Editing an antibody against a Costars domain-containing protein

The target is a Costars domain-containing protein from Agaricales: MRWRFEVRVRTLFLLQMSLNTAHEIEILKNAIKDNGTTGSDGKKSVAYGILFDKTANTLEALNGTLRAAKRQKKVAFDAELLMMPRDKDVQVTLLED

The starting antibody Fv, with each chain numbered sequentially and its residues marked H: (heavy) or L: (light) to distinguish them from the target's, is: VH: EVQLQQSGAELVRPGALVKLSCKASGFNFTIFLMHWVKQRPEQGLELIGWILPLVGIAIYDPKFQDKASITADTSSNTAYLQLSSLTSEDTAVYYCARDSFGSLFYWGQGTTLTVSS VL: DIKMTQSPSSMSASLGESVTITCKASRDVDDFFSWYQQKPWKSPKTLIYYADLLLDGVPSRFSGSGSGQDYSLTISSLESDDTATYYCLQNYLGLATFGSGTKLELK

Predicted complex (target, then binder):
Amino acid sequence: MRWRFEVRVRTLFLLQMSLNTAHEIEILKNAIKDNGTTGSDGKKSVAYGILFDKTANTLEALNGTLRAAKRQKKVAFDAELLMMPRDKDVQVTLLED
Amino acid sequence: EVQLQQSGAELVRPGALVKLSCKASGFNFTIFLMHWVKQRPEQGLELIGWILPLVGIAIYDPKFQDKASITADTSSNTAYLQLSSLTSEDTAVYYCARDSFGSLFYWGQGTTLTVSS
Amino acid sequence: DIKMTQSPSSMSASLGESVTITCKASRDVDDFFSWYQQKPWKSPKTLIYYADLLLDGVPSRFSGSGSGQDYSLTISSLESDDTATYYCLQNYLGLATFGSGTKLELK
Repeated sequence: MRWRFEVRVRTLFLLQMSLNTAHEIEILKNAIKDNGTTGSDGKKSVAYGILFDKTANTLEALNGTLRAAKRQKKVAFDAELLMMPRDKDVQVTLLED
Repeated sequence: EVQLQQSGAELVRPGALVKLSCKASGFNFTIFLMHWVKQRPEQGLELIGWILPLVGIAIYDPKFQDKASITADTSSNTAYLQLSSLTSEDTAVYYCARDSFGSLFYWGQGTTLTVSS
Repeated sequence: DIKMTQSPSSMSASLGESVTITCKASRDVDDFFSWYQQKPWKSPKTLIYYADLLLDGVPSRFSGSGSGQDYSLTISSLESDDTATYYCLQNYLGLATFGSGTKLELK
């Protein structure tokens, strides 16, 4: 009884997290494509400072979206936690369109 | 911009039923959890429950299972909290709050409910 | 099921000082942990999410730390605007529990 309730709660919570993360990651991908430059490997990269400025009105939590996207192997960057202004020049690379 | 606009203050008698509203704008209402939170005077914050509007399924903290009913109307982007069999213990401010990343990023302004005999 | 122990319940501090508020969950909450500031007559305001991520627009003198069961909010260089009640929240898989709150007053 209590176990079934907890499974239902967990399932719905994870469903909404997946939906919201997918939406936010699409915004992030578009921001990288729109503002980045193509490297020698053919992949778009953009400085974190540019992302911070360009997503200020479209992503409510850029660092949360970046953490989710990195875990899904959709972006790469060399940091556990990015902070302005310290990390403004850290490159964020789009791994999958 | 994300906005949560709650309905106005309510003064009701014990045993009555009340329905509070929370109108959302500036985001896709259907895919975010909408929480309801209770705060009694000079007390802390207490989760009532939440709804995922996409599927219309509400989850309640066990303390509120027989007190509260949470619904959502996706055509008007409005979440509702219905409270039944009101007592003085239900006198509180009630907040709606939208989830992001498991946290309550956006809060309504609160609705004061006073249950008075 | 998850119990939250927030301490202290109240504190006084001077402008410019650094203070730390702690919360302990009764089990590991996998960084589903956040901090809120509430002023009288106002809705709570989110400061920290995912244990250590600062919400955009929140001053960098606020910081979150911790993992597993033990979490902290630190406010460095206290300003008069920091007078408020602070709440922690765990939201491990959708059943949120708030801490009891910490009332911070400036001397």

All structures and outcomes here come from computation, and none has been measured by experiment.

How does H:I57S/H:G102S alter the interaction with the target? The predicted interaction is about the same, so the starting design stays. Serine at H:57 still meets L12, now with help from H:V55, and H:S102 rests against F13. The hydrogen bond from H:D99 to Q16 and two packing contacts disappear, so gains and losses may roughly cancel.

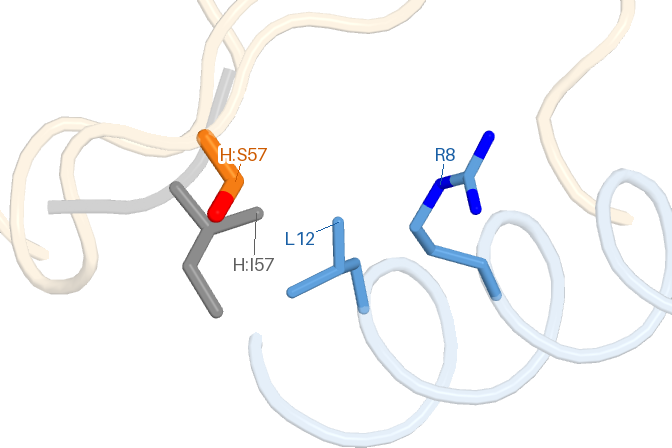
H:I57S beside R8 and L12, with the old side chain gray, the new one orange and the target's residues blue. Throughout, dashed lines are the polar contacts of just the one model drawn; the discussion ignores those that don't recur across predictions.

Is the interaction likely to be reinforced by H:F32Y/H:D99N/L:F32Y? No, it is predicted to stay much as it is, and the edits are set aside. Each tyrosine keeps its ring's old partner, N20 for H:32 and F13 for L:32. Neutral H:N99 gives up the hydrogen bond to Q16, which again looks dispensable.

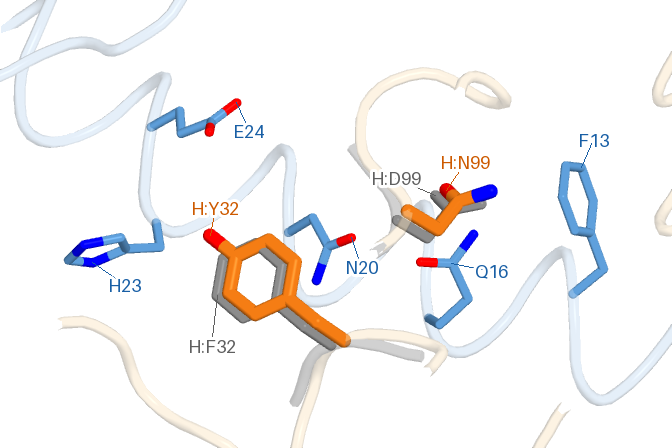
H:F32Y and H:D99N with target residues F13, Q16, N20, H23 and E24.

Is binding preserved in the H:I57E/L:F32L/L:G94N candidate? Yes, predicted binding is essentially preserved, though the edits are not adopted. H:E57 keeps touching L12 and adds a salt bridge to R8, L:L32 still reaches F13, and L:N94 only brushes V9. The new charge pair brings no evident gain, perhaps because water competes for both partners.

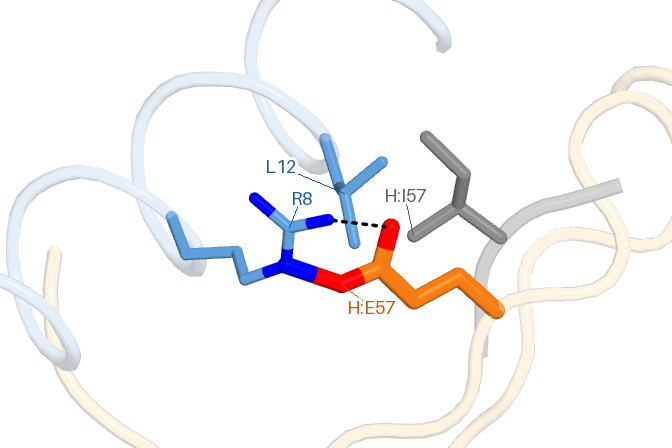
H:I57E next to the target's R8 and L12.

What does H:F32T/H:I59R do to the interaction? It greatly diminishes it in the model, and the candidate is dropped. H:I59 lies against F5, R8, V9 and L12, a mostly nonpolar helix face. Arginine pairs with E6 but keeps only V9 of those four, while the small H:T32 lets go of N20. A salt bridge seems a poor trade for this packing, though either edit could be responsible.

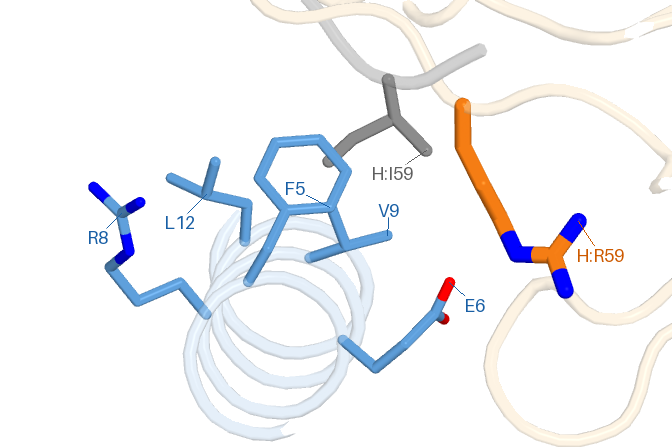
H:I59R with F5, E6, R8, V9 and L12 of the target.

Is H:F32Y/L:L95P likely to reinforce the interaction? Yes, reinforcement is predicted, and this becomes the best design so far. H:Y32 stays against N20, and L:P95 keeps F5 but leaves V9. Elsewhere, H:F101 trades A61 for T21 and L:F32 reaches M17. Proline may help by stiffening its loop, but the contacts at the edited positions do not explain the gain.

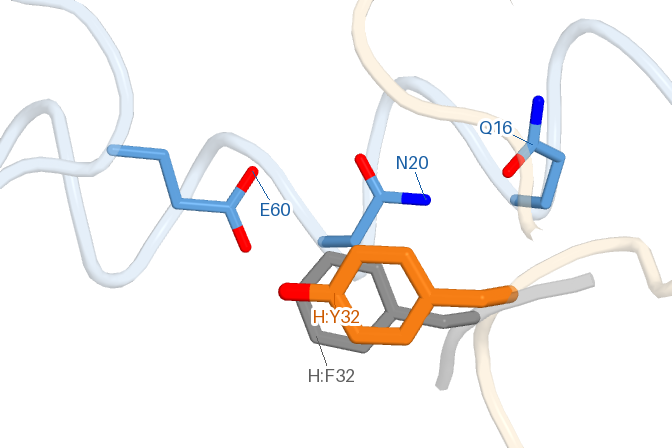
H:F32Y with target residues Q16, N20 and E60.

Does the H:L33I/H:W50I/L:Y92R candidate preserve binding? No, predicted binding falls below that of the best design so far, which stands. The broad H:W50 ring covers V9 and L12, whereas isoleucine touches F13 instead. L:R92 loses the tyrosine's contact with R10, plausibly because like charges repel. H:I33 adds M17, apparently too little to compensate.

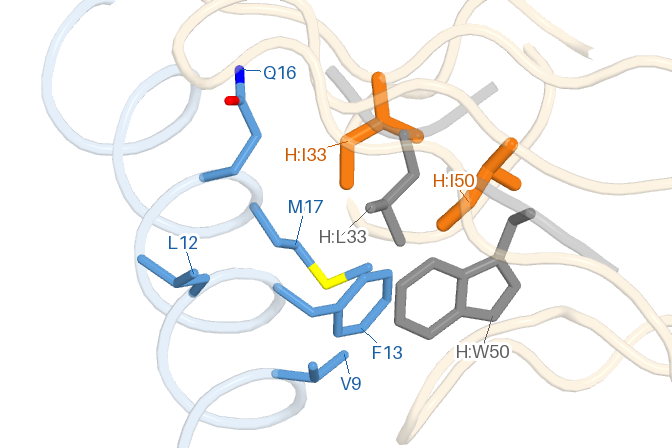
H:L33I and H:W50I among the target's V9, L12, F13, Q16 and M17.

How does H:L52E/H:R98H change the interaction? The computed interaction is greatly diminished, and neither edit is kept. The candidate cannot be placed reliably on the target, so only the old contacts offer clues. Glutamate would put a charge where H:L52 meets L15 and Q16, and histidine, shorter and mostly neutral, would probably forfeit the salt bridge from H:R98 to E60.

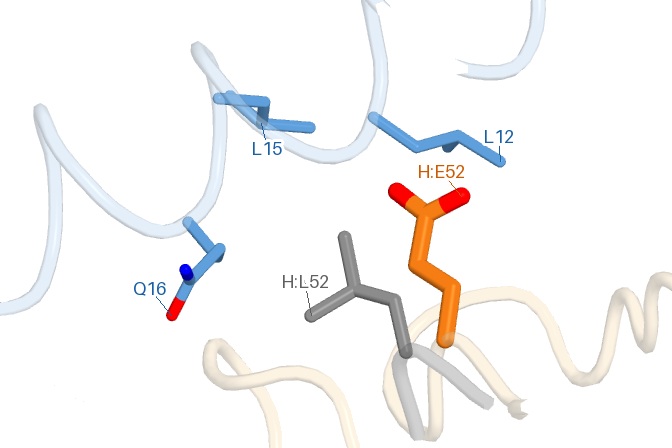
H:L52E, overlaid on the earlier design's pose, near the target's L12, L15 and Q16.

Should we expect a stronger interaction from H:D99F/L:D52A/L:N91V? No, it is predicted to be severely undermined, and the edits are discarded. H:F99 replaces a hydrogen bond to Q16 with a bulky ring against F13 and Q16, and H:L52 loses Q16, which suggests crowding. L:A52 cannot keep the salt bridge to R67, another possible cost, while L:91 remains at the fringe of F13.

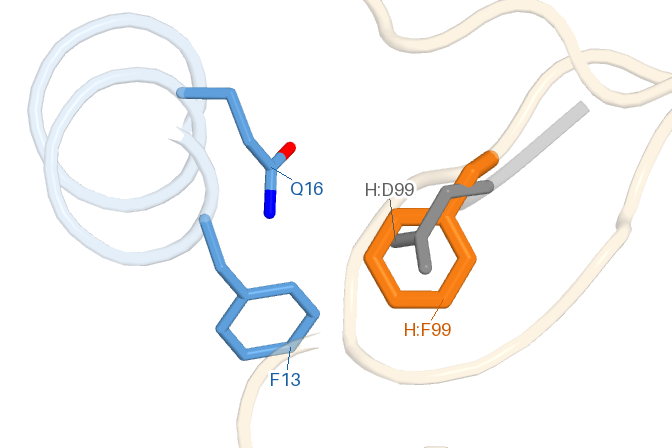
H:D99F beside target residues F13 and Q16.

Is binding preserved with H:I31L/H:I59M/L:D52M? No, modelled binding is much reduced, so nothing carries forward. Leucine at H:31 leaves L19 and N20, and its backbone hydrogen bond moves to Q16. H:M59 loses L12, and L:M52 loses the R67 salt bridge. Even swaps between nonpolar residues may matter here, although the lost charge could also account for the drop.

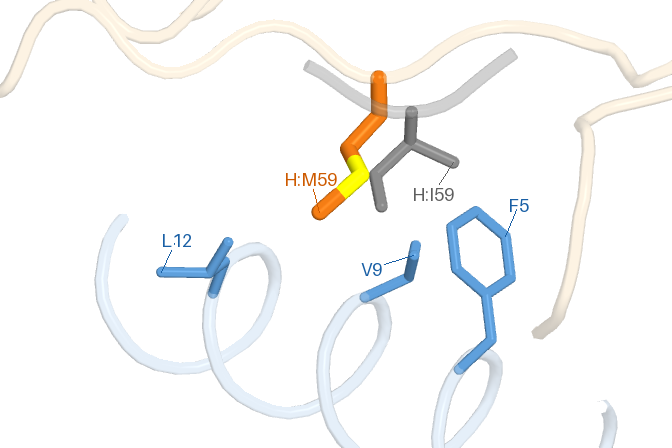
H:I59M with the target's F5, V9 and L12.

What happens to the interaction with H:Y106H/L:L93S? It is predicted to weaken sharply, and the pair is left behind. H:106 goes from leaning on E60 to hydrogen bonding with it, and L:93 only grazes R10 either way. These local changes explain little. The cost may lie farther off, where H:L52 loses L15, H:D99 its bond to Q16, and L:P95 its contact with F5.

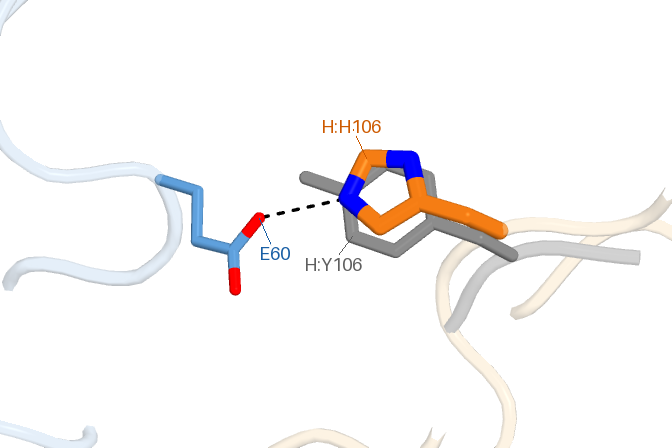
H:Y106H beside the target's E60.

Is the interaction likely to be reinforced by H:F101Y/L:Y50Q/L:Y92I? No, the model has it undermined, and the best design so far stays. The new hydroxyl lets H:Y101 hydrogen bond to E24 and T65. However, L:Q50 keeps only a backbone bond to R67, without the ring's packing against G64 and R67, and L:I92 leaves R10. Losing two aromatic surfaces may outweigh the added bonds.

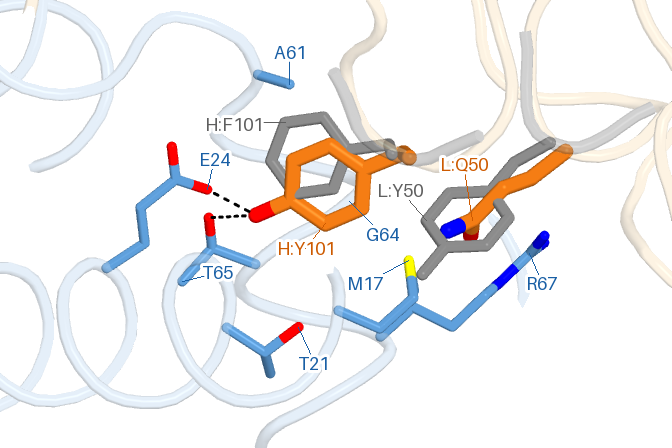
H:F101Y and L:Y50Q with target residues including E24, A61, G64, T65 and R67.

Does binding hold in the L:D52Y/L:L53F/L:D56A candidate? No, it is predicted to be reduced, and the edits are dropped. Both new rings reach L81, but both positions abandon R67, and the salt bridge from L:D31 to R71 also goes. L:A56 gives up only a faint contact with E60. This arginine-bearing helix seems to prefer acidic partners to extra rings.

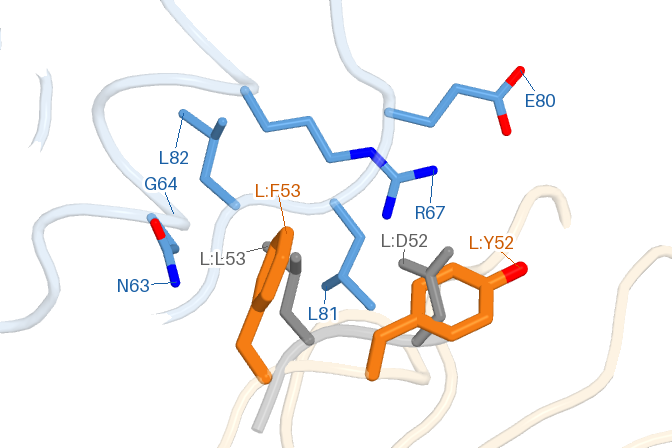
L:L53F and L:D52Y near target residues including N63, R67 and L81.

How does H:L52F/H:R98K/H:F105Y alter the interaction? The predicted interaction is enhanced, and all three edits enter the best design so far. H:F52 keeps L15 and Q16 and extends to L19, H:K98 retains the E60 salt bridge, and H:Y105 adds packing and a hydrogen bond to the backbone of E60. H:Y32 also gains a bond to E24. Extending contacts while conserving their chemistry may be what helps, though no single edit can be credited.

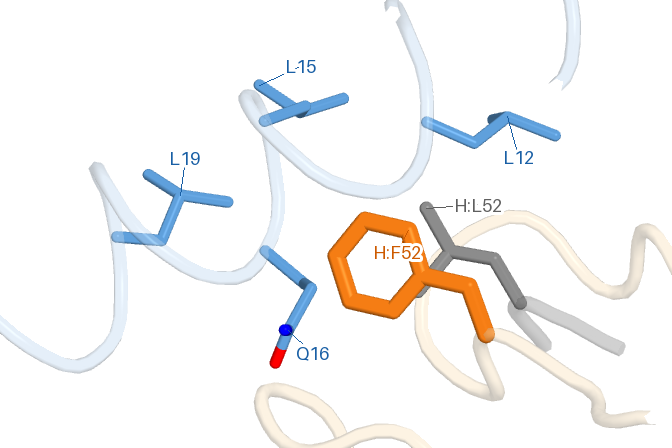
H:L52F with the target's L12, L15, Q16 and L19.

Is H:I31L/L:Y49F/L:L93M likely to strengthen the interaction? No, a much weaker one is predicted, and the candidate is rejected. H:L31 keeps its backbone bond to N20 but no longer nestles against N20 and H23. L:F49 lacks the hydroxyl that bonds to the backbone of G64, and L:M93 merely skims E6 and R10. Both candidates carrying H:I31L fare badly, hinting that isoleucine's branching matters.

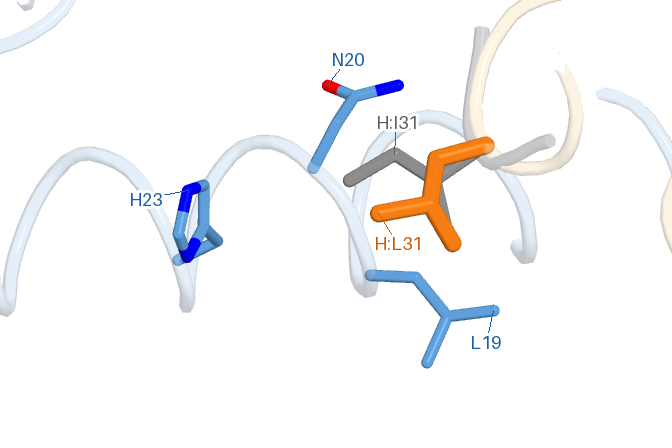
H:I31L beside target residues L19, N20 and H23.

Is binding preserved in the H:Y106H/L:L55A/L:N91F candidate? It is predicted to be preserved and improved, making this the best design so far. H:H106 hydrogen bonds to E60, and L:F91 settles against F13, which asparagine hardly reaches. L:55 makes no lasting contact either way, while L:D30 gains a salt bridge to R10. H:Y106H also appears in an earlier, much poorer candidate, so its companions or the changed background probably make the difference.

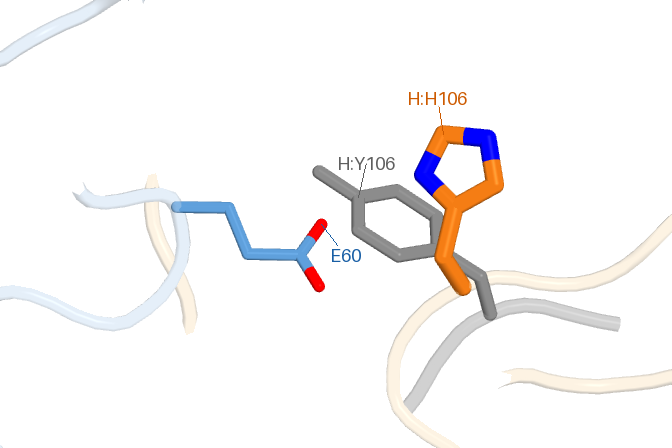
H:Y106H with target residue E60.

What does H:I57P/H:S100A do to the interaction? It leaves the computed interaction essentially unaltered and is not adopted. H:P57 loses L12, but H:V55 picks it up, and H:100 is marginal before and after. With serine, glutamate and proline all tolerated, H:57 looks permissive, perhaps because its neighbor can cover L12.

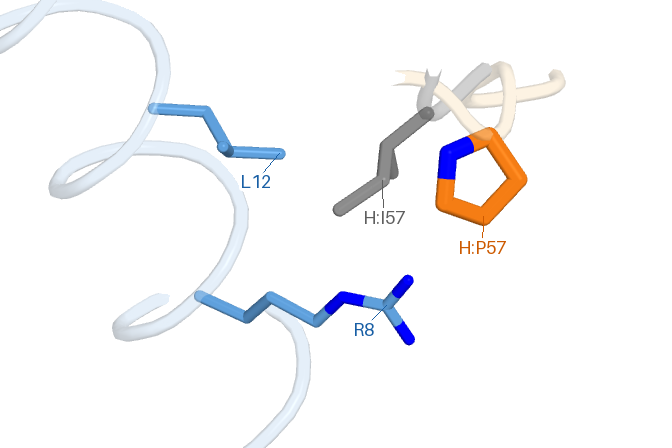
H:I57P near the target's R8 and L12.

Should we expect H:F52L/H:Y105W/L:F32E to reinforce the interaction? No, it is heavily undermined in the prediction, and the edits are discarded. H:L52 misses L15, H:W105 loses the hydrogen bond to the E60 backbone, and L:E32 exchanges F13 and M17 for a salt bridge to R10. Once more, a new charge pair apparently fails to repay the other losses.

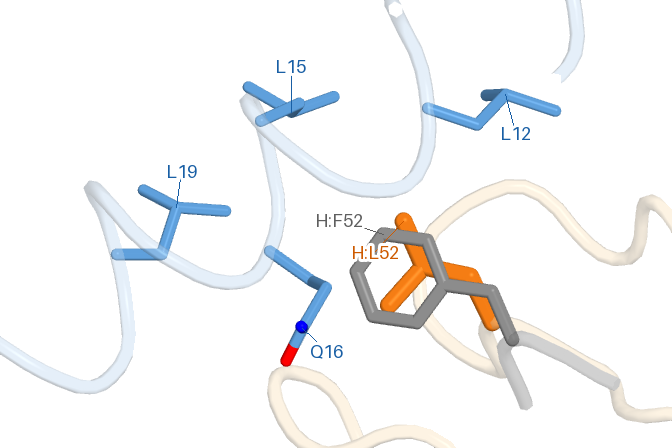
H:F52L with target residues L12, L15, Q16 and L19.

Is binding preserved with H:L33N/L:F32V/L:Y92W? Yes, modelled binding is essentially preserved, and the best design so far is unchanged. H:N33 keeps both its packing and its backbone bond to Q16. The smaller L:V32 largely withdraws from F13 and M17, while L:W92 spans R10 and L14. Added packing, including that of H:F52 against L12 and L19, may offset this retreat and the lost salt bridges to R10 and R71.

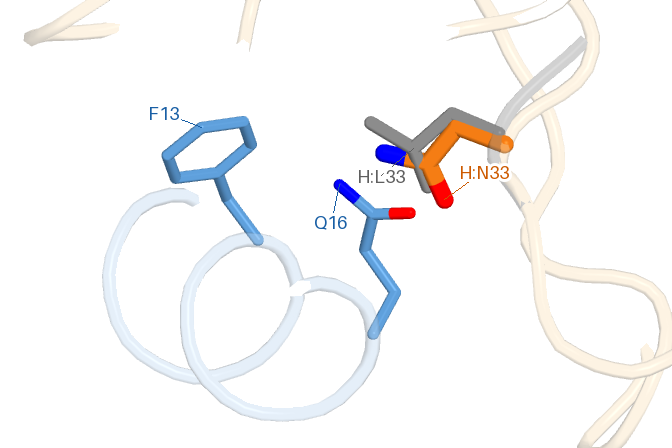
H:L33N beside the target's F13 and Q16.

The best design overall, predicted to bind far better than the start, carries H:F32Y/H:L52F/H:R98K/H:F105Y/H:Y106H/L:L55A/L:N91F/L:L95P: VH: EVQLQQSGAELVRPGALVKLSCKASGFNFTIYLMHWVKQRPEQGLELIGWIFPLVGIAIYDPKFQDKASITADTSSNTAYLQLSSLTSEDTAVYYCAKDSFGSLYHWGQGTTLTVSS VL: DIKMTQSPSSMSASLGESVTITCKASRDVDDFFSWYQQKPWKSPKTLIYYADLLADGVPSRFSGSGSGQDYSLTISSLESDDTATYYCLQFYLGPATFGSGTKLELK

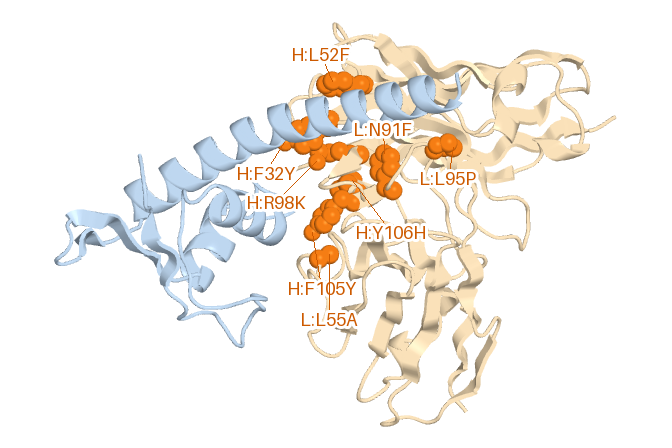
The final complex, with the target pale blue, the binder pale orange and the side chains that differ from the start as orange spheres.

So what does this target want from a binder? Along the helix from F5 to L19, the predictions favor well-fitted nonpolar side chains: H:I59 and H:W50 over V9 and L12, H:F52 on L15, and L:F91 and L:F32 on F13. Farther along, they favor branched H:I31 at N20 and H23, and the hydroxyl-bearing H:Y32 at E24.

Around E60 they favor a positive charge at H:98 and hydrogen bond donors at H:105 and H:106. The rings of H:F101, L:Y49 and L:Y50 cover G64, which has no side chain to keep them away, and acidic L:D52 answers R67.

Because the edits come in groups, these preferences remain inferences. H:57 appears forgiving, and L:32 accepts smaller nonpolar residues. The predictions argue against reshaping H:I31 or H:I59, shrinking H:W50, uncovering L15, removing the acid opposite R67, or giving up broad nonpolar packing for a single salt bridge.